Enhancer of rudimentary-domain-containing protein (Mucorales): minibinder design notes

The target is an enhancer of rudimentary-domain-containing protein from Mucorales, and the binder is a 64-residue minibinder.

Target sequence: MTVHTILLTQKDQSPASRTYFDYETIASAMDNIAGLYEQKLQQENPRLGEIQYRAEDLFHFIDSHKEFVALVFDPSSSNYRPRDKEWIKQSLLRHFSNARSDPPQPRQQHQQQRSRGGGGYHRQSRRW

Starting binder sequence: QLEAYPFRSLEEAFSMLGRMLSERRISKAQFRRVVMLAWQNADKPRGRVYLSEDGRELEIEFLQ

Predicted structure:
Amino acid sequence: MTVHTILLTQKDQSPASRTYFDYETIASAMDNIAGLYEQKLQQENPRLGEIQYRAEDLFHFIDSHKEFVALVFDPSSSNYRPRDKEWIKQSLLRHFSNARSDPPQPRQQHQQQRSRGGGGYHRQSRRW
Amino acid sequence: QLEAYPFRSLEEAFSMLGRMLSERRISKAQFRRVVMLAWQNADKPRGRVYLSEDGRELEIEFLQ
Repeated sequence: MTVHTILLTQKDQSPASRTYFDYETIASAMDNIAGLYEQKLQQENPRLGEIQYRAEDLFHFIDSHKEFVALVFDPSSSNYRPRDKEWIKQSLLRHFSNARSDPPQPRQQHQQQRSRGGGGYHRQSRRW
Repeated sequence: QLEAYPFRSLEEAFSMLGRMLSERRISKAQFRRVVMLAWQNADKPRGRVYLSEDGRELEIEFLQ
């Protein structure tokens, strides 16, 4: 079942920082939310090949945004429902703790178990 | 020809557009276009959505 998800973000107080992303599934949305943070880490640390981070680090990144909202398709009502930062954090925990929810990409190639949430490694390493 | 649907907040606009999509009155492309316009104009939370009877025209107007 496709659960189309639209992510609406605003980094800071400026309306010019508003942007959006859309994904065909919640799983893809969760992967790409983590990817936003991992891209920021790579940009801030361009000489490092791998940077480990915890779920709390990703959650802080989300909290630092002025707005960070998901519109998630609800198949029972056939409507898009707004989901806040707390819902997104819980969805991230479920997604990365569940091996069956992992993306088909090798996000789990590095050992990932320094965080309570489990996690996977790619170019950046999740410790959750 | 165009029916007008007022909204008083962006949450109301998003819910309205979601219902129009679920009722197959608009396409996914129309939904995405107008949701993105509403998000880009989030500092203008009031306005109207206009929809033609055949669903081929979907427009949004923001009021300040």

The structures and binding effects on this page are all computed by a structural model; they are likely, but none has been measured.

The first variant makes two edits on the binder's helix 2: F to Q at position 31 and W to Y at position 39. F31 rests against the target's I6. W39 covers the target's L8, T9, R18, T19 and E67, and its side chain hydrogen-bonds to the backbone of T9 and T19. For this pair of edits, the model expects binding to fall. It settles on no reliable placement for the variant, so new contacts can't be read. A likely reason is that Q is polar where I6 wants a greasy partner, and Y is smaller than W; the two effects can't be separated.

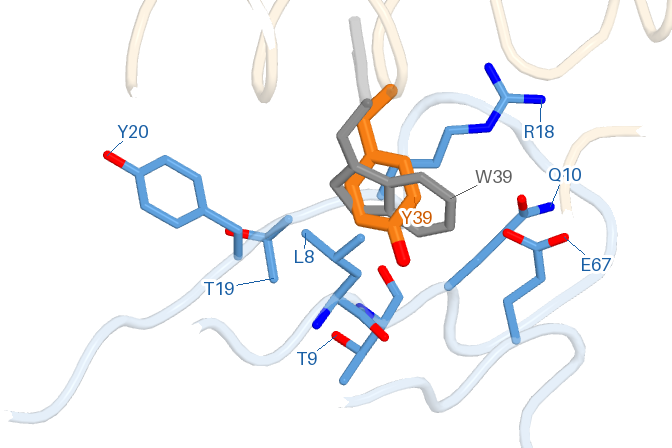
Close-up of W to Y at position 39, with the old side chain in gray, the new one in orange and target residues L8, T9, Q10, R18, T19, Y20 and E67 in blue. Here and below, any dashes link polar atoms that lie close in one sampled model; only those that persist from model to model count as bonds in the text.

The next variant edits L to A at position 21, W to Y at position 39 and D to N at position 43. L21, on helix 1, has no steady contact with the target. W39 has the contacts described above, and D43, in the loop after helix 2, only grazes the target's R18. Checked in silico, the triple edit looks like a binder downgrade. Again the model gives no trustworthy placement. The smaller ring at 39 probably covers less of the target, though losing the negative charge near R18 may also contribute.

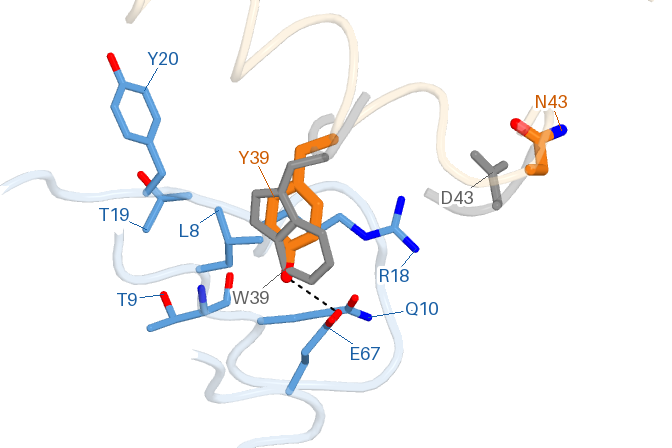
Close-up of W to Y at position 39 and D to N at position 43, with target residues L8, T9, Q10, R18, T19, Y20 and E67.

Here the edits are A to K at position 42 and E to D at position 59. A42, in the loop after helix 2, touches the target's R18; E59, on strand 3, touches nothing on the target. The effect on binding, judged against the working design, is predicted to be neutral, and neither edit is kept. K42 forms a salt bridge with the target's E67 but also sits close to R18, which has the same charge. The attraction and the repulsion may roughly cancel. D59 stays out of contact.

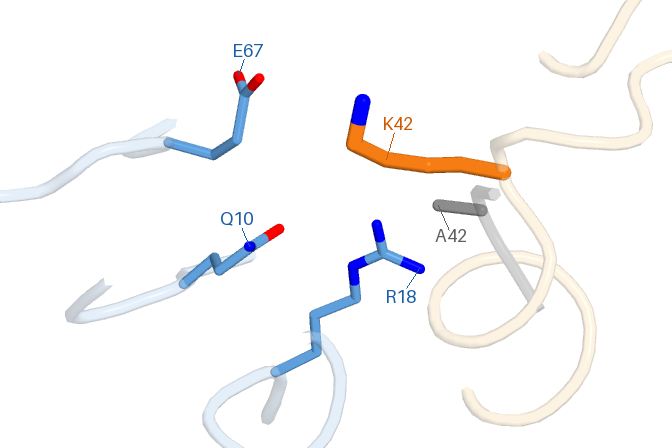
Close-up of A to K at position 42, with target residues Q10, R18 and E67.

This variant combines E to L at position 11, M to Q at position 36 and R to Y at position 48. E11 (helix 1) and R48 (strand 2) have no steady contact with the target, while M36 (helix 2) lies against Y20. In this variant, predicted recognition of the target is far better than in the working design. L11 now lies against the target's L71, Y80 and P82, Q36 still touches Y20, and Y48 touches nothing. Binder F14 also reaches Y80. Putting a greasy side chain on this largely nonpolar patch is the likeliest source of the gain, but the edits were not tested apart. All three are carried forward.

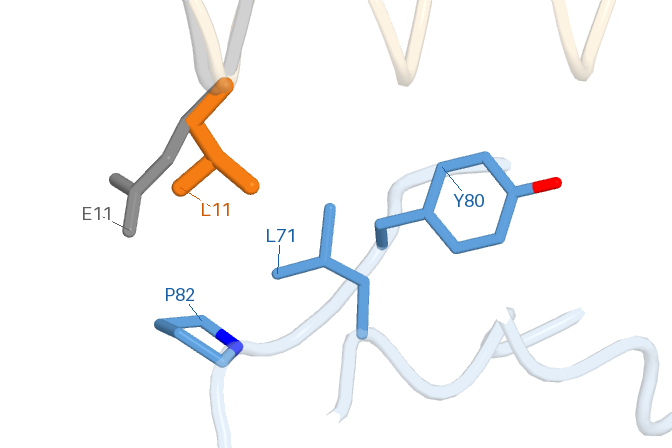
Close-up of E to L at position 11, with the old binder laid onto the new pose and target residues L71, Y80 and P82.

The edits now are L to I at position 11 and R to Y at position 32. L11 has the contacts just described. R32, on helix 2, touches the target's Y20 and D22, forms a salt bridge with D22, and makes a hydrogen bond to Y20 through its own backbone. The predicted binding of this variant is far weaker than that of the working design, and the model finds no dependable placement. Y carries no charge to pair with D22, which probably matters more than the mild swap at 11.

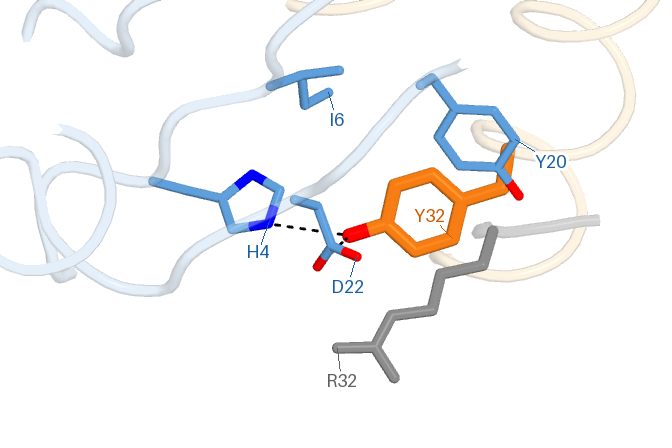
Close-up of R to Y at position 32, with target residues H4, I6, Y20 and D22.

Two helix 1 positions change next: F to N at position 14 and R to M at position 19. F14 sits against the target's L8, L71 and Y80. R19 touches S78, and its side chain hydrogen-bonds to N79 and to the backbone of S78. For this pair, the model expects binding to fall sharply, again without a placement worth reading. The edits put a polar group where the neighbors are mostly greasy and a greasy one where hydrogen bonds were being made, so either could be costly.

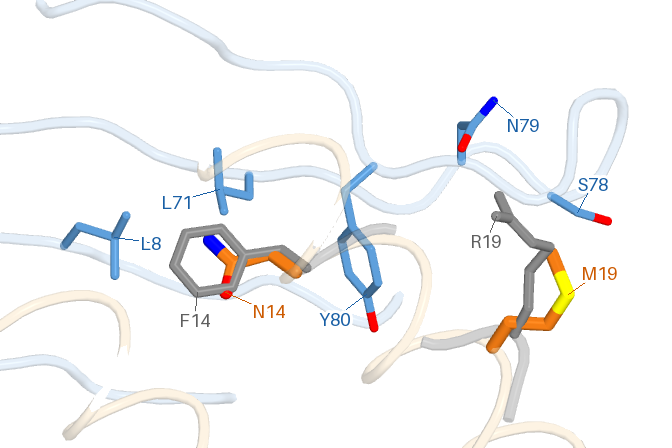
Close-up of F to N at position 14 and R to M at position 19, with target residues L8, L71, S78, N79 and Y80.

The following variant has S to N at position 15 and S to H at position 22, both on helix 1. S15 sits on the target's N79, and its side chain hydrogen-bonds to the backbone of Y80; S22 has no steady contact. Checked in silico, the pair looks like a binder upgrade. N15 keeps the bond to Y80 and adds one to N79, while H22 reaches the target's H4 and F73. L11 loses its touch on Y80. Larger side chains that can still hydrogen-bond plausibly explain the gain, but the credit can't be divided. Both edits join the working design.

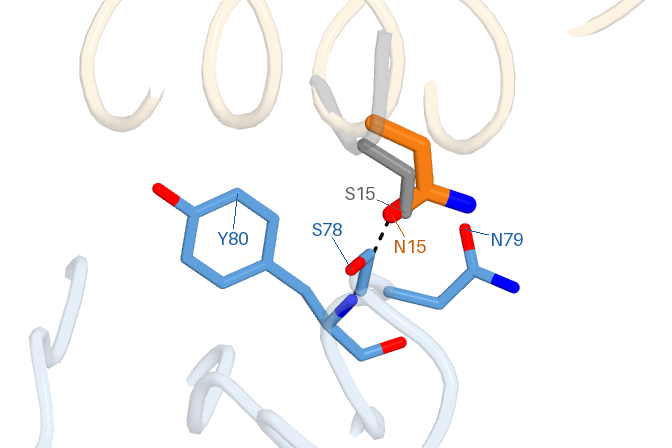
Close-up of S to N at position 15, with target residues S78, N79 and Y80.

Three helix 1 edits come together here: L to M at position 11, G to I at position 18 and R to I at position 19. L11 rests on the target's P82, G18 comes only lightly near Y80, and R19 keeps its bonds to N79 and the S78 backbone. The predicted effect on binding, against the working design, is a large reduction. M11 touches L71 and Y80, and I18 touches F73 and Y80, so greasy contact actually grows. I19, however, can't form R19's hydrogen bonds, and that loss is the likeliest cause.

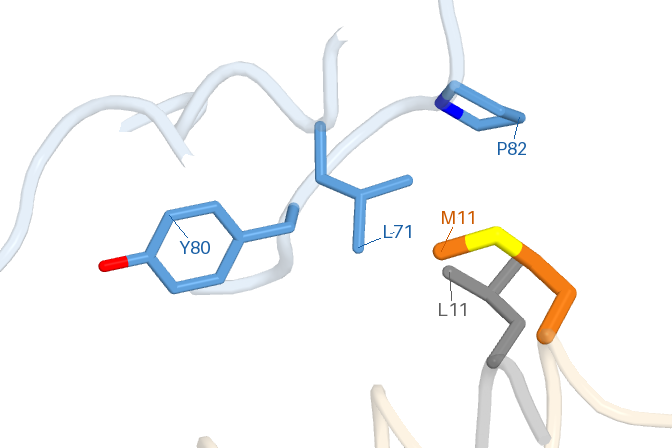
Close-up of L to M at position 11, with target residues L71, Y80 and P82.

The edits are N to Q at position 15, Q to M at position 36 and Q to E at position 40. N15 bonds to N79 and to the Y80 backbone, Q36 lightly meets R18 and Y20, and Q40 hydrogen-bonds to R18 through its own backbone. Recognition of the target is predicted to be poorer than in the working design. Q15 keeps the bond to Y80 but loses the one to N79, and R19 loses its bond to the S78 backbone. M36 touches Y20, E40 keeps its bond, and H22 gains one to Y80. The lost hydrogen bonds may explain the result, though no edit is isolated.

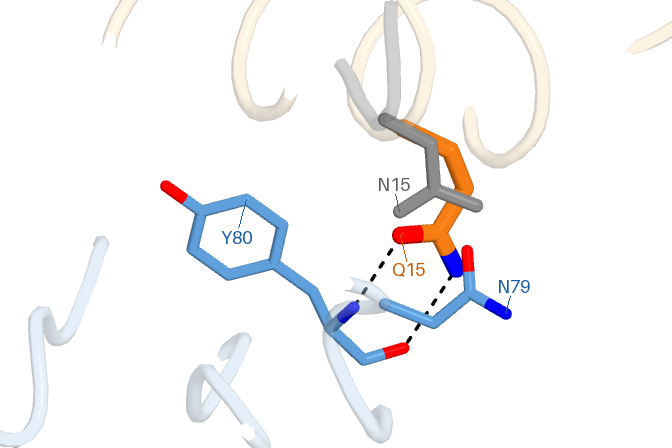
Close-up of N to Q at position 15, with target residues N79 and Y80.

This variant edits L to E at position 11, N to S at position 15 and H to L at position 22. L11 rests on P82, N15 bonds to N79 and the Y80 backbone, and H22 touches H4 and F73. Its predicted binding is far weaker than that of the working design. E11 still touches P82, S15 keeps only the Y80 bond, and L22 keeps F73 but loses H4. W39 gains a backbone hydrogen bond to R18. A charged side chain on a nonpolar patch is a likely part of the problem.

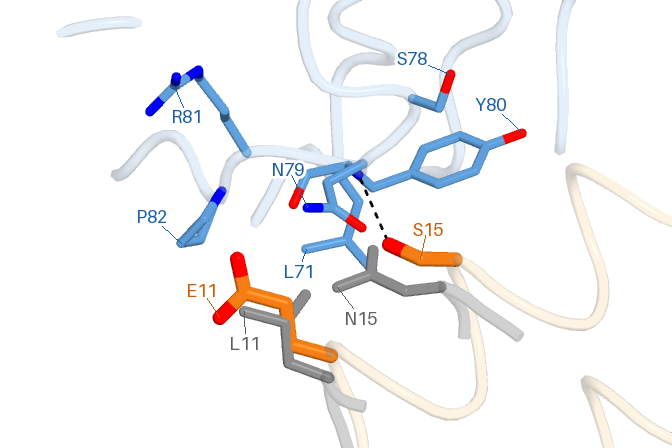
Close-up of N to S at position 15 and L to E at position 11, with target residues L71, S78, N79, Y80, R81 and P82.

The next edits are F to A at position 14, R to W at position 19 and D to G at position 43. F14 sits on L8 and L71, R19 has its bonds to N79 and the S78 backbone, and D43 forms a salt bridge with the target's R18. For this trio, the model expects binding to fall sharply. A14 makes only light contact with L71 and Y80, W19 has no steady contact, and G43 merely nears R18. F31 reaches Y80, but N15 loses its bond to N79. Lost bulk, hydrogen bonds and charge pairing could all contribute.

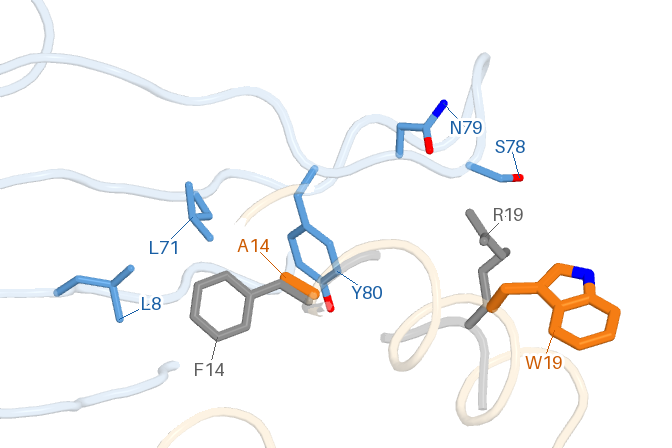
Close-up of F to A at position 14 and R to W at position 19, with target residues L8, L71, S78, N79 and Y80.

R to Y at position 32 is now tried alone. R32 touches the target's Y20 and forms a salt bridge with D22. Checked in silico, this single edit looks like a severe binder downgrade. Y32 still touches Y20 and D22, hydrogen-bonds to D22, and makes a backbone hydrogen bond to Y20. What it lacks is the positive charge, so the salt bridge is probably what this position needs.

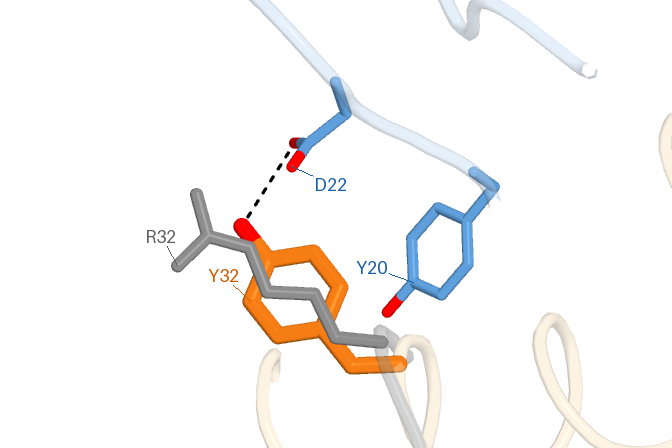
Close-up of R to Y at position 32, with target residues Y20 and D22.

The same R to Y edit at position 32 is then paired with N to Y at position 15. N15 bonds to N79 and the Y80 backbone; R32 is paired with D22. The predicted effect on binding, against the working design, is a large reduction, with no reliable placement. Losing the charge at 32 is enough to account for it, so the variant says little about Y at 15.

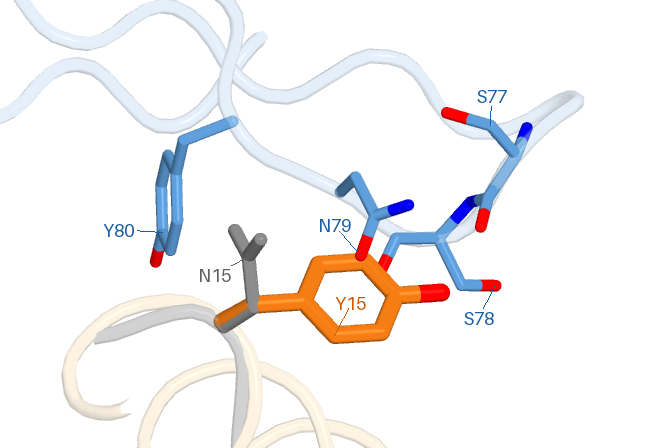
Close-up of N to Y at position 15, with the variant laid onto the earlier design's pose and target residues S77, S78, N79 and Y80.

F to I at position 14 is tested by itself. F14 lies against the target's L8 and L71. In this variant, predicted recognition of the target is improved over the working design. I14 touches L71 and Y80 but not L8. F31 now reaches Y80 and W39 gains a backbone hydrogen bond to R18, while N15 loses its bond to N79 and R19 its bond to the S78 backbone. I keeps the position greasy, but with contacts both gained and lost, the reason for the improvement stays unclear. The edit is carried forward.

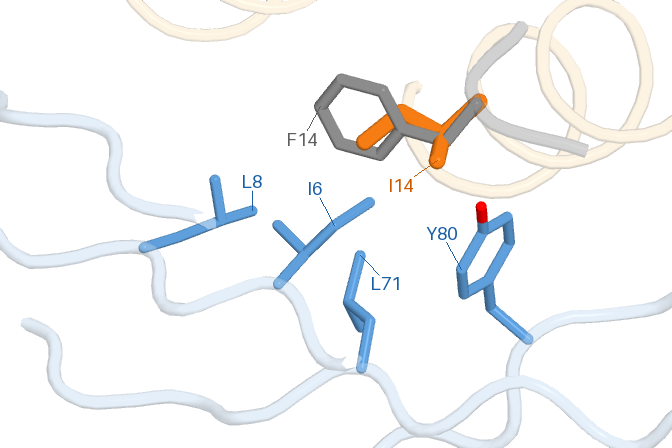
Close-up of F to I at position 14, with target residues I6, L8, L71 and Y80.

On helix 2, this variant has K to R at position 28, V to E at position 35 and N to I at position 41. K28 forms a salt bridge with the target's E24, V35 lies against Y20, and N41 only skims R18. Predicted binding is far weaker than in the working design. E35 hydrogen-bonds to H4 but sits near D22, which has the same charge. R28 and I41 have no steady contact, and I14 lets go of L71. Repulsion at D22 and the lost salt bridge are both plausible causes.

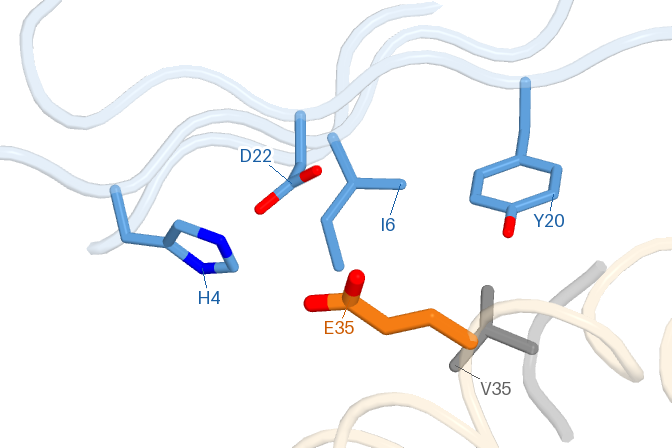
Close-up of V to E at position 35, with target residues H4, I6, Y20 and D22.

The edit is R to G at position 24, in the loop between the helices, where R24 has no steady contact with the target. For this edit, the model expects binding to hold. G24 makes no contact either, which fits. The edit is not kept.

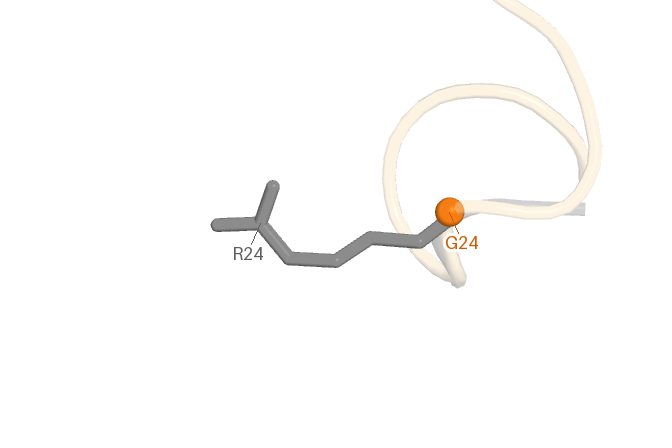
Close-up of R to G at position 24, with no target residue close enough to be drawn.

Here V to G at position 34, Q to M at position 36 and A to K at position 42 are combined. V34 has no steady contact, Q36 touches Y20, and A42 lightly meets R18. Checked in silico, the trio looks like a binder downgrade. M36 still touches Y20, and K42 again pairs with E67 while sitting near the like-charged R18. R19 loses its contacts with S78 and N79, and W39 its backbone bond to R18. Those losses fit the result, but don't show which edit causes them.

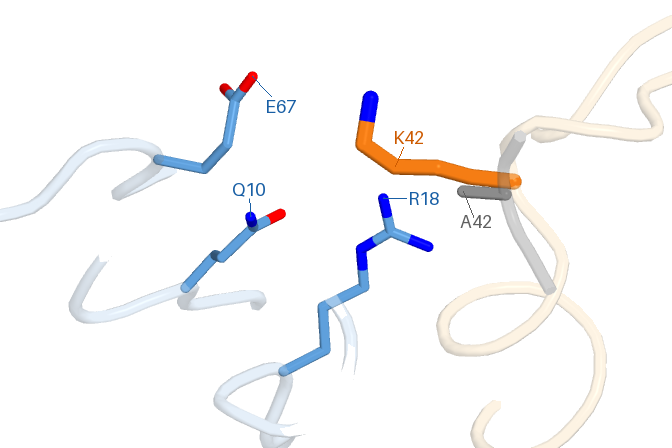
Close-up of A to K at position 42, with target residues Q10, R18 and E67.

The last variant is E to P at position 53, in a loop where E53 has no steady contact with the target. The predicted effect on binding, against the working design, is neutral. P53 touches nothing on the target either, and the edit is not kept.

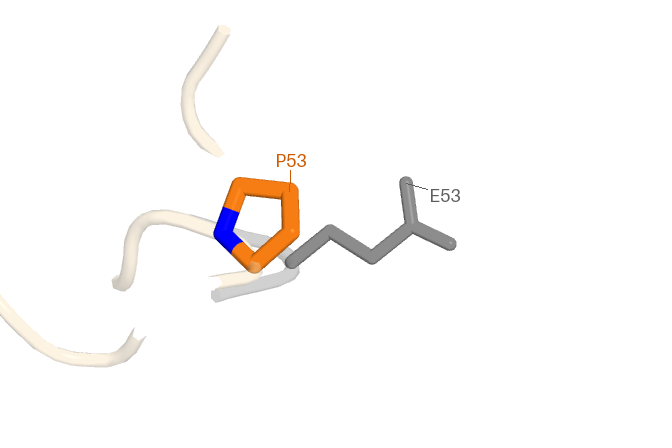
Close-up of E to P at position 53, with no target residue close enough to be drawn.

The best design overall is therefore the one with I at position 14, which also carries L11, N15, H22, Q36 and Y48. Its binding is predicted to be far stronger than that of the starting design.

Final binder sequence: QLEAYPFRSLLEAINMLGRMLHERRISKAQFRRVVQLAWQNADKPRGYVYLSEDGRELEIEFLQ

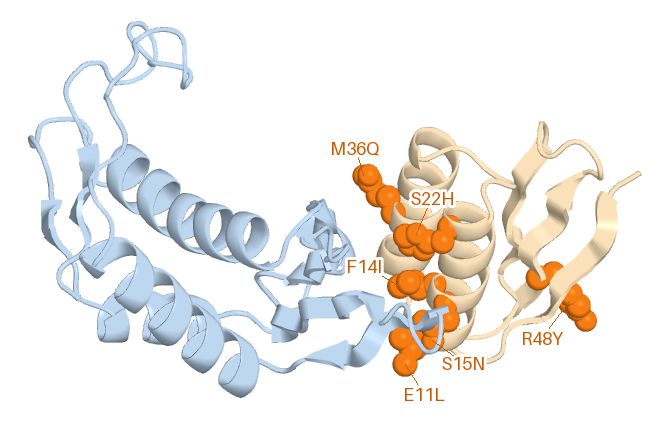
The whole final complex, with the target in pale blue, the binder in pale orange and the side chains that differ from the start as orange spheres.

What the predictions favor is a two-helix surface that matches this target's mix of greasy and polar patches. On helix 1, positions 11 and 14 face L71, Y80 and P82 and call for greasy side chains. I is the better choice at 14 when tested alone, while N and A appear only in losing combinations. L at 11 arrives with a large gain, and E there looks unwise. Position 15 suits a small polar side chain that can hydrogen-bond near N79 and Y80; N appears in a gain, Q and S in losses, all alongside other edits. R19 is best left alone: M, I and W each accompany a large predicted loss, and none offers R's hydrogen bonds to S78 and N79. H at 22 can reach F73 and Y80.

On helix 2, R32 has the clearest case, since replacing it with Y alone is very costly: D22 wants a positive charge. Keeping K28 opposite E24 is sensible for the same reason, and a negative charge at 35, near D22, is best avoided. W39 should stay large and aromatic, as both variants with Y there lose, and F31 should stay greasy against I6. At 36, both Q and M touch Y20, and their difference is never isolated. Near R18, D43 offers a matching charge, while K at 42 shows no predicted benefit. Positions 24 and 53 lie away from the target and appear free to vary, with little to gain there.